# Fitting a nanobody to ribosomal protein uS10

A methionine projects from a helix of small ribosomal subunit protein uS10, beside a nonpolar patch formed by that helix, the loop after it and neighbouring strands. This is the surface the nanobody faces. Every structure and binding outcome described here is computed, and none has been measured.

Target sequence: MKNQKIRIRLKAFDYKLIDQSAAEIVDTAKRTGAVVRGPVPLPTRIRRYDVLRSPHVNKTSRDQFEIRTHQRLMDIVDPTDKTVDALMRLDLPAGVDVEIALQ

Starting nanobody: QVQLVETGGGLVQPGGSLRLSCTASGFFFSLNNMNWVRQAPGKGLEWLSGIKGDGDTTYYADSVKGRFTISRDNAKNTLYLQMNSLQPDDTAVYFCAKGPFSGTPSFGLDALSIWGQGTQVTVSS

A model of the two together, with the target as the first chain:
Amino acid sequence: MKNQKIRIRLKAFDYKLIDQSAAEIVDTAKRTGAVVRGPVPLPTRIRRYDVLRSPHVNKTSRDQFEIRTHQRLMDIVDPTDKTVDALMRLDLPAGVDVEIALQ
Amino acid sequence: QVQLVETGGGLVQPGGSLRLSCTASGFFFSLNNMNWVRQAPGKGLEWLSGIKGDGDTTYYADSVKGRFTISRDNAKNTLYLQMNSLQPDDTAVYFCAKGPFSGTPSFGLDALSIWGQGTQVTVSS
Repeated sequence: MKNQKIRIRLKAFDYKLIDQSAAEIVDTAKRTGAVVRGPVPLPTRIRRYDVLRSPHVNKTSRDQFEIRTHQRLMDIVDPTDKTVDALMRLDLPAGVDVEIALQ
Repeated sequence: QVQLVETGGGLVQPGGSLRLSCTASGFFFSLNNMNWVRQAPGKGLEWLSGIKGDGDTTYYADSVKGRFTISRDNAKNTLYLQMNSLQPDDTAVYFCAKGPFSGTPSFGLDALSIWGQGTQVTVSS
């Protein structure tokens, strides 16, 4: 694929899972001879939620939850047909959101 | 730009068959899960079927299992839906939709990023 770059963005709640998945993509691409840039971490998104406890017990008491969304970015430079075939057959675990864009 | 174009809709009698096509451009077609979705008049979206990038793994909603067959031709960047034994309640706009990277097991309405314009299928006497 001439003059093309595959940009891959990963998102997950589990940082160990995202790093395992990113490594598998990198290894797969490198085995086909492609050049890989990254993976690099992007800022973790943190969302916080309050859940009120029973009003009969404690009207001002609340529990706080946070959800962390980890992100990783990588580029595969000058992918070959073998690179695309290998990525096509890859199996990743559930819980990682992977976006692919042509650059 | 990413583009999906559905064709093959039309009017068909109950019990009849149609094959829908979806031509893709602007992305690595073979690296993405692909899906079919429909919307009957006055109804919400209904996920029908999904297929992995290599075409070897397919999934179906119970409402169409056994009647509809999803397939893809990666050399032509085309997704297909063969619809058999059509009934009036299959009347809907049918959409082709791009899923995520084929390596993930994500299918269904929550996993769809890019949609086609839809093609009308009408099942009527």

Residues are numbered sequentially along each chain, not by an antibody scheme. The methionine is target M88, initially contacted by binder L31 in CDR1, D54 in CDR2 and S102 in CDR3. Each variant is made from, and compared with, the working design, meaning the best one so far.

## CDR3 along the target loop

The swap T104→R replaces a CDR3 threonine that rests against target V98. Predicted binding is far weaker, and the swap is dropped. No reliable pose emerges, so contacts cannot explain the loss; the long, charged side chain may be hard to accommodate in this particular sequence context.

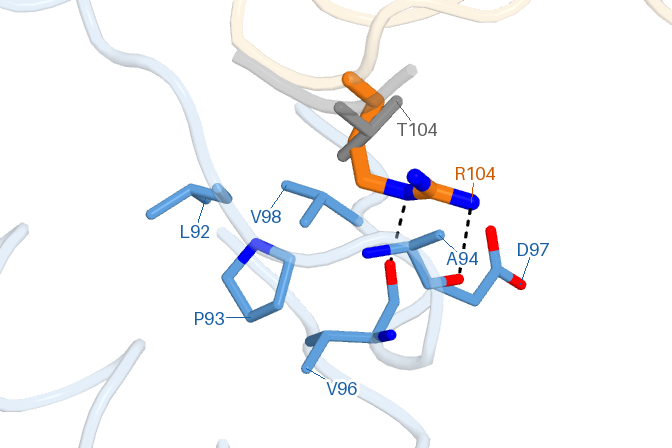
T104→R near target L92, V96 and V98, with the old side chain gray, the new one orange and target residues blue. Only one of the repeated predictions is pictured each time, with dashes for its possible hydrogen bonds; only those that persist from model to model count as bonds in the text.

S102→T/G103→S/T104→L/P105→D rewrites a stretch of CDR3. Binder S102 and G103 hydrogen-bond to the backbone of target M88 and L92, respectively, while T104 meets target V98 and P105 lies against target P93 and A94. The variant is predicted to bind far worse and is discarded. Its placement is uncertain. Replacing both glycine and proline could reshape the loop, but no single swap can be blamed.

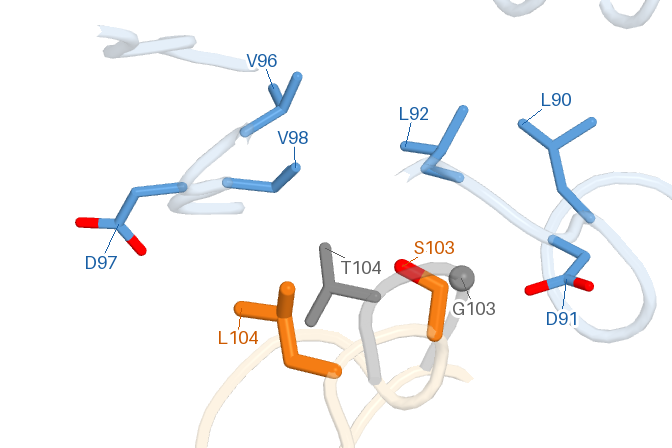
G103→S and T104→L beside target D91, L92, V96 and V98.

## The helix edge and the base of CDR3

In CDR1, S30→A removes the hydroxyl from a serine that grazes target V84 and M88. Predicted affinity is higher, and this becomes the working design. A30 only brushes target M88, but contacts appear elsewhere: binder K52 hydrogen-bonds to the backbone of target L90, D54 meets target R89, and S102 settles against target M88. A small nonpolar group may suit this hydrophobic edge and let the nanobody sit more snugly.

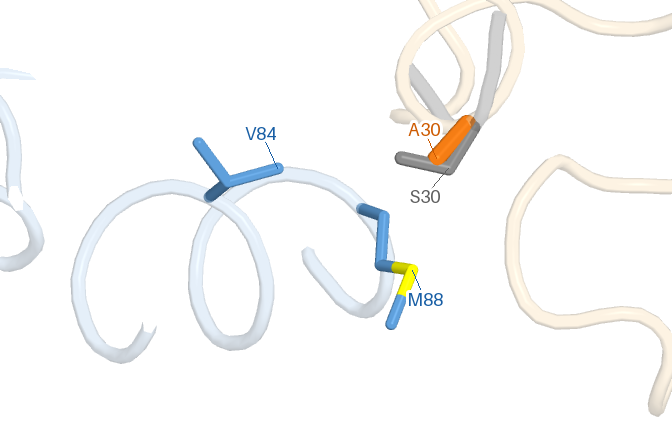
S30→A next to target V84 and M88.

K98→N changes a lysine at the base of CDR3 that has only glancing contact with target E99. The result is far weaker predicted binding, so lysine stays. The complex cannot be modelled with confidence. So slight a contact hardly explains the loss, and the lysine may instead support the shape of CDR3.

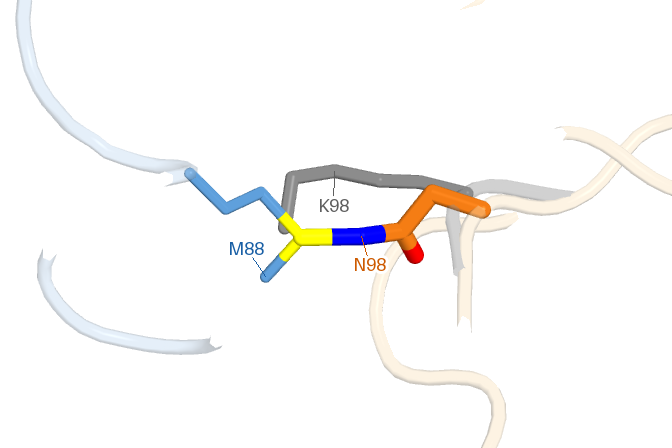
K98→N with target M88, the old binder laid onto the new pose.

## CDR1 and CDR3 around the nonpolar patch

F28→V/S102→T/G103→K/S113→D alters both loops. Binder F28 covers target M1, I6 and L102; S102 and G103 bond to the target backbone; and S113, in CDR3, has no lasting contact. This variant is predicted to bind worse and is set aside. The pose shifts, with V28 touching target I6, V84 and L102, and T102 only skimming target M88. K103 bonds to the backbone of target M88 instead of L92 and leans on R89. Binder K52 loses its bond to target L90 and its salt bridge to D91, and binder D54 leaves target R89. The new arrangement apparently fails to repay these losses.

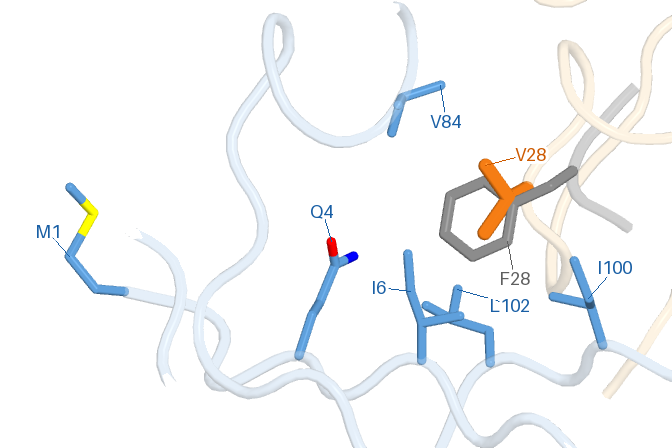
F28→V among target M1, I6, V84 and L102.

A30→I/S102→T/G103→S/P105→D enlarges the alanine beside target M88 and changes the CDR3 residues that meet target M88, L92, P93 and A94. Predicted affinity is much lower, and the working design stands. There is no dependable pose to inspect. The CDR3 swaps all appeared in the earlier rewrite of that loop, which casts suspicion on them as a group.

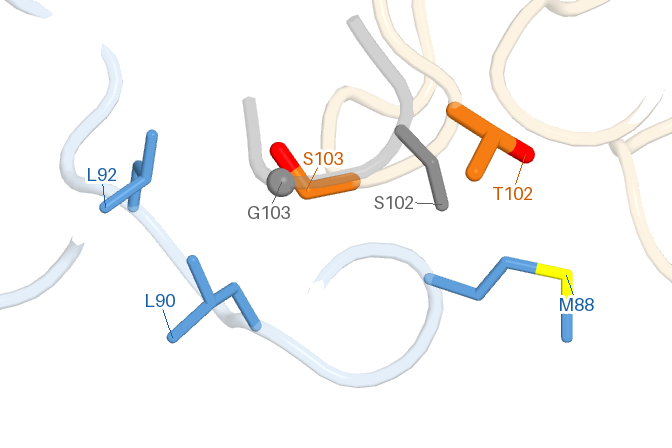
G103→S and S102→T near target M88, L90 and L92.

In F28→I/N32→M/S102→T/T104→R, the outgoing F28 touches target M1, I6 and L102, S102 bonds to target M88, and T104 meets target V98. CDR1 residue N32 has no steady partner. Predicted binding is stronger, and all four swaps are carried forward.

I28 now lies against target I6, V84 and L102, and M32 remains unengaged. T102 touches target M88 without the hydrogen bond, while R104 bonds to the backbone of target V96. The gain comes despite binder K52 losing its links to target L90 and D91, and binder D54 its close fit against target R89. Arginine can reach backbone carbonyls that threonine cannot, but since it fared badly alone, its value here seems to depend on the accompanying swaps.

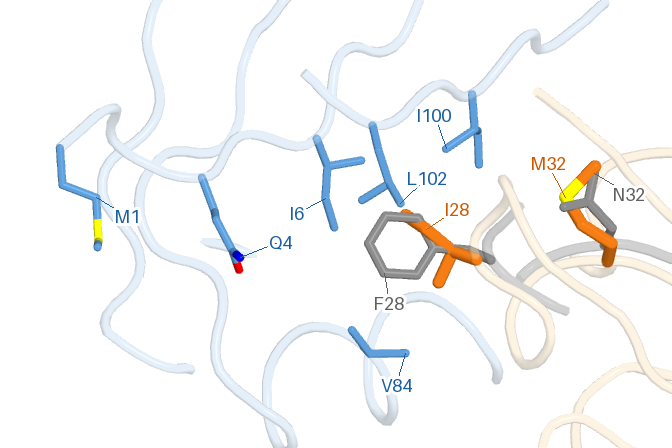
F28→I and N32→M with target I6, V84, I100 and L102.

I28→V/M32→F/T102→S/S113→D trims the isoleucine touching target I6, V84 and L102 and the threonine on target M88, and changes two residues without steady contacts. The variant is predicted to bind far worse and is not kept. V28 retains only target L102, and F32 scarcely reaches target I100. S102 regains the bond to target M88, but R104 loses its bond to target V96. Thinner nonpolar contact may contribute, though the swaps cannot be separated.

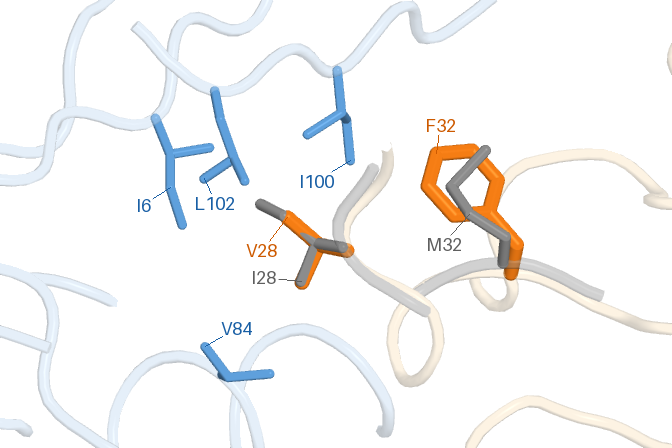
I28→V and M32→F facing target I6, V84, I100 and L102.

M32→F/G103→I/S106→Y/S113→D replaces the glycine that pairs with the backbone of target L92, along with three residues lacking regular partners. Predicted affinity falls sharply, and none of the swaps is retained. No trustworthy pose is found. A branched side chain at binder position 103 might obstruct the backbone pairing, although M32→F and S113→D have also appeared in rejected variants.

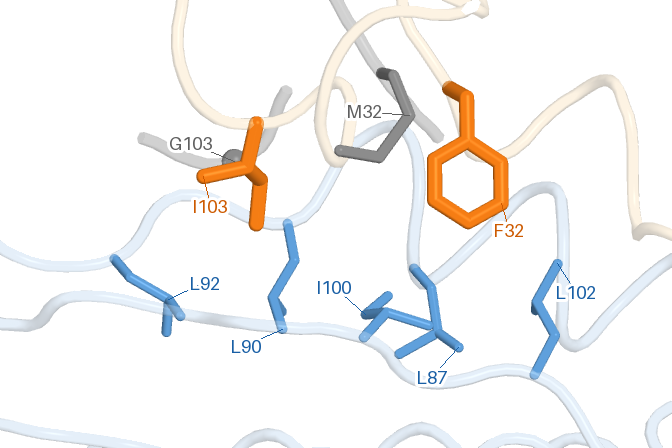
G103→I and M32→F with target L87, L90, L92 and I100.

I28→F/N33→T/D56→A/R104→T restores two starting residues and changes two others. Binder I28 contacts target I6, V84 and L102, and R104 bonds to target V96. N33 in CDR1 has no steady contact, and D56 in CDR2 grazes target R89. Predicted binding is weaker, so the working design is unchanged.

F28 adds target I100, binder K52 recovers its salt bridge to target D91, and binder P105 returns to target P93 and A94. However, T104 makes only faint contacts, T33 and A56 make no lasting ones, and binder D54 and F101 lose their hold on target M88 and L87, respectively. The lost backbone bond and helix contacts may outweigh the additions.

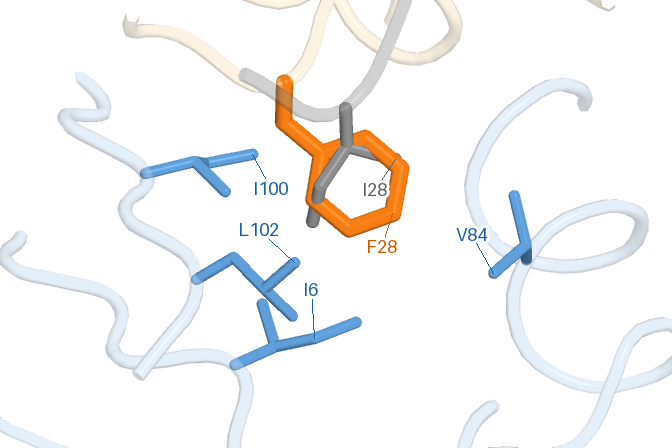
I28→F among target I6, V84, I100 and L102.

## The CDR3 flank and CDR2

S106→K puts a positive charge at a CDR3 position with no consistent target contact. Predicted affinity is about the same, and serine stays. The lysine finds no partner either, which probably explains the indifference, although binder L31 loses contact with target I100.

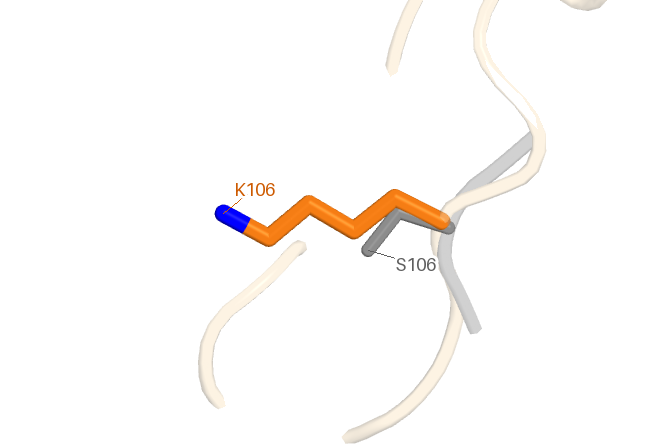
S106→K, with no target residue close enough to be drawn.

D54→H replaces the CDR2 aspartate that touches target M88 and, in the working design, forms a salt bridge with target R89. Predicted binding is essentially unchanged, and the swap is not adopted. H54 keeps the contact with target M88 without the salt bridge, while binder M32 reaches target I100. The charge pair may be dispensable, or the new contact may offset its loss.

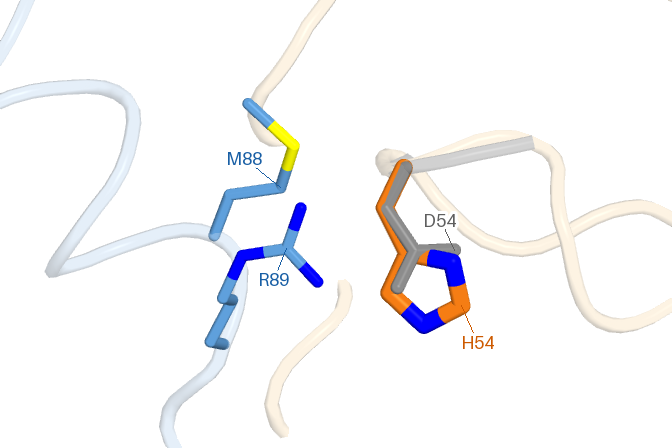
D54→H beside target M88 and R89.

## The middle of CDR3

P105→G exchanges a rigid proline, now without steady target contact, for a flexible glycine. The variant is predicted to bind slightly better and becomes the working design. G105 has no steady contact either. Its neighbour R104 lies along target L92, P93, A94 and V98 and bonds to the P93 backbone, so the added freedom may help the arginine settle.

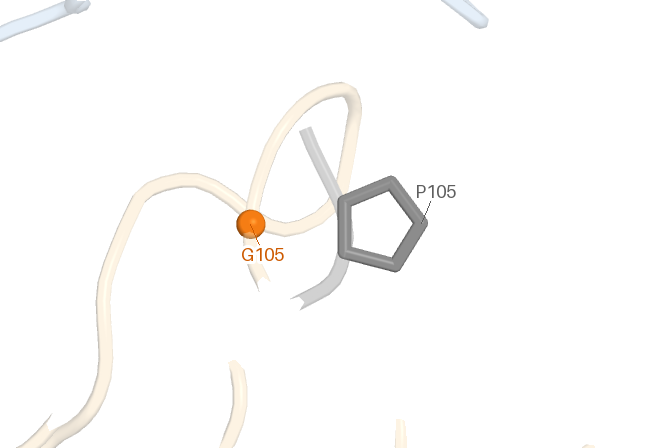
P105→G, with no target residue within drawing range.

F101→I substitutes a smaller, branched side chain for the ring nestled among target L87, L90, L92, V98 and I100. Predicted binding is far weaker, and phenylalanine is retained. The nanobody can no longer be placed reliably. Isoleucine is also hydrophobic, so the pocket probably needs the ring's size and flat shape.

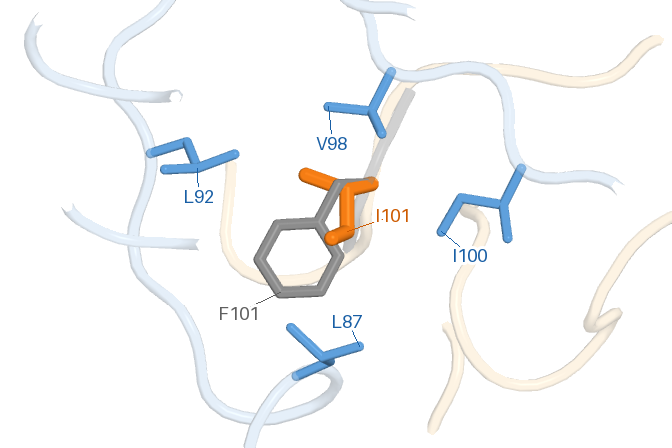
F101→I with target L87, L92, V98 and I100, the old binder laid onto the new pose.

## The whole interface

The best design carries F28→I/S30→A/N32→M/S102→T/T104→R/P105→G. It is predicted to bind far better than the starting nanobody, with moderate confidence in the modelled interface.

Final sequence: QVQLVETGGGLVQPGGSLRLSCTASGFIFALMNMNWVRQAPGKGLEWLSGIKGDGDTTYYADSVKGRFTISRDNAKNTLYLQMNSLQPDDTAVYFCAKGPFTGRGSFGLDALSIWGQGTQVTVSS

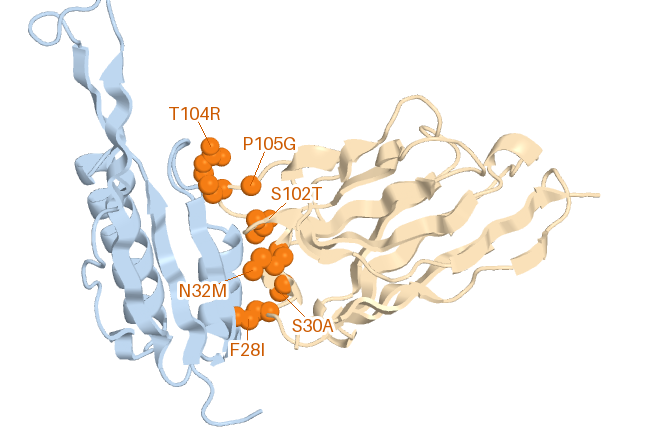
The final complex, with the target pale blue, the binder pale orange and side chains that differ from the start as orange spheres.

The predictions favor a binder that covers the target's nonpolar patch and hydrogen-bonds to the backbone of the adjoining loop. Binder F101 supplies the central aromatic ring, while aliphatic I28 and L31 cover the strands and helix. Binder D54 and T102 flank target M88, with a small alanine at position 30 nearby. Along the target loop, the favored combination is glycine at binder position 103, arginine at 104 and, marginally, glycine at 105.

The predictions argue against trading binder F101 for isoleucine or K98 for asparagine, and against introducing R104 without its companion swaps. Every variant that replaces G103 or introduces F32 or D113 also fares worse, though none isolates those changes. Histidine at binder position 54 and lysine at 106 are tolerated but bring no predicted gain.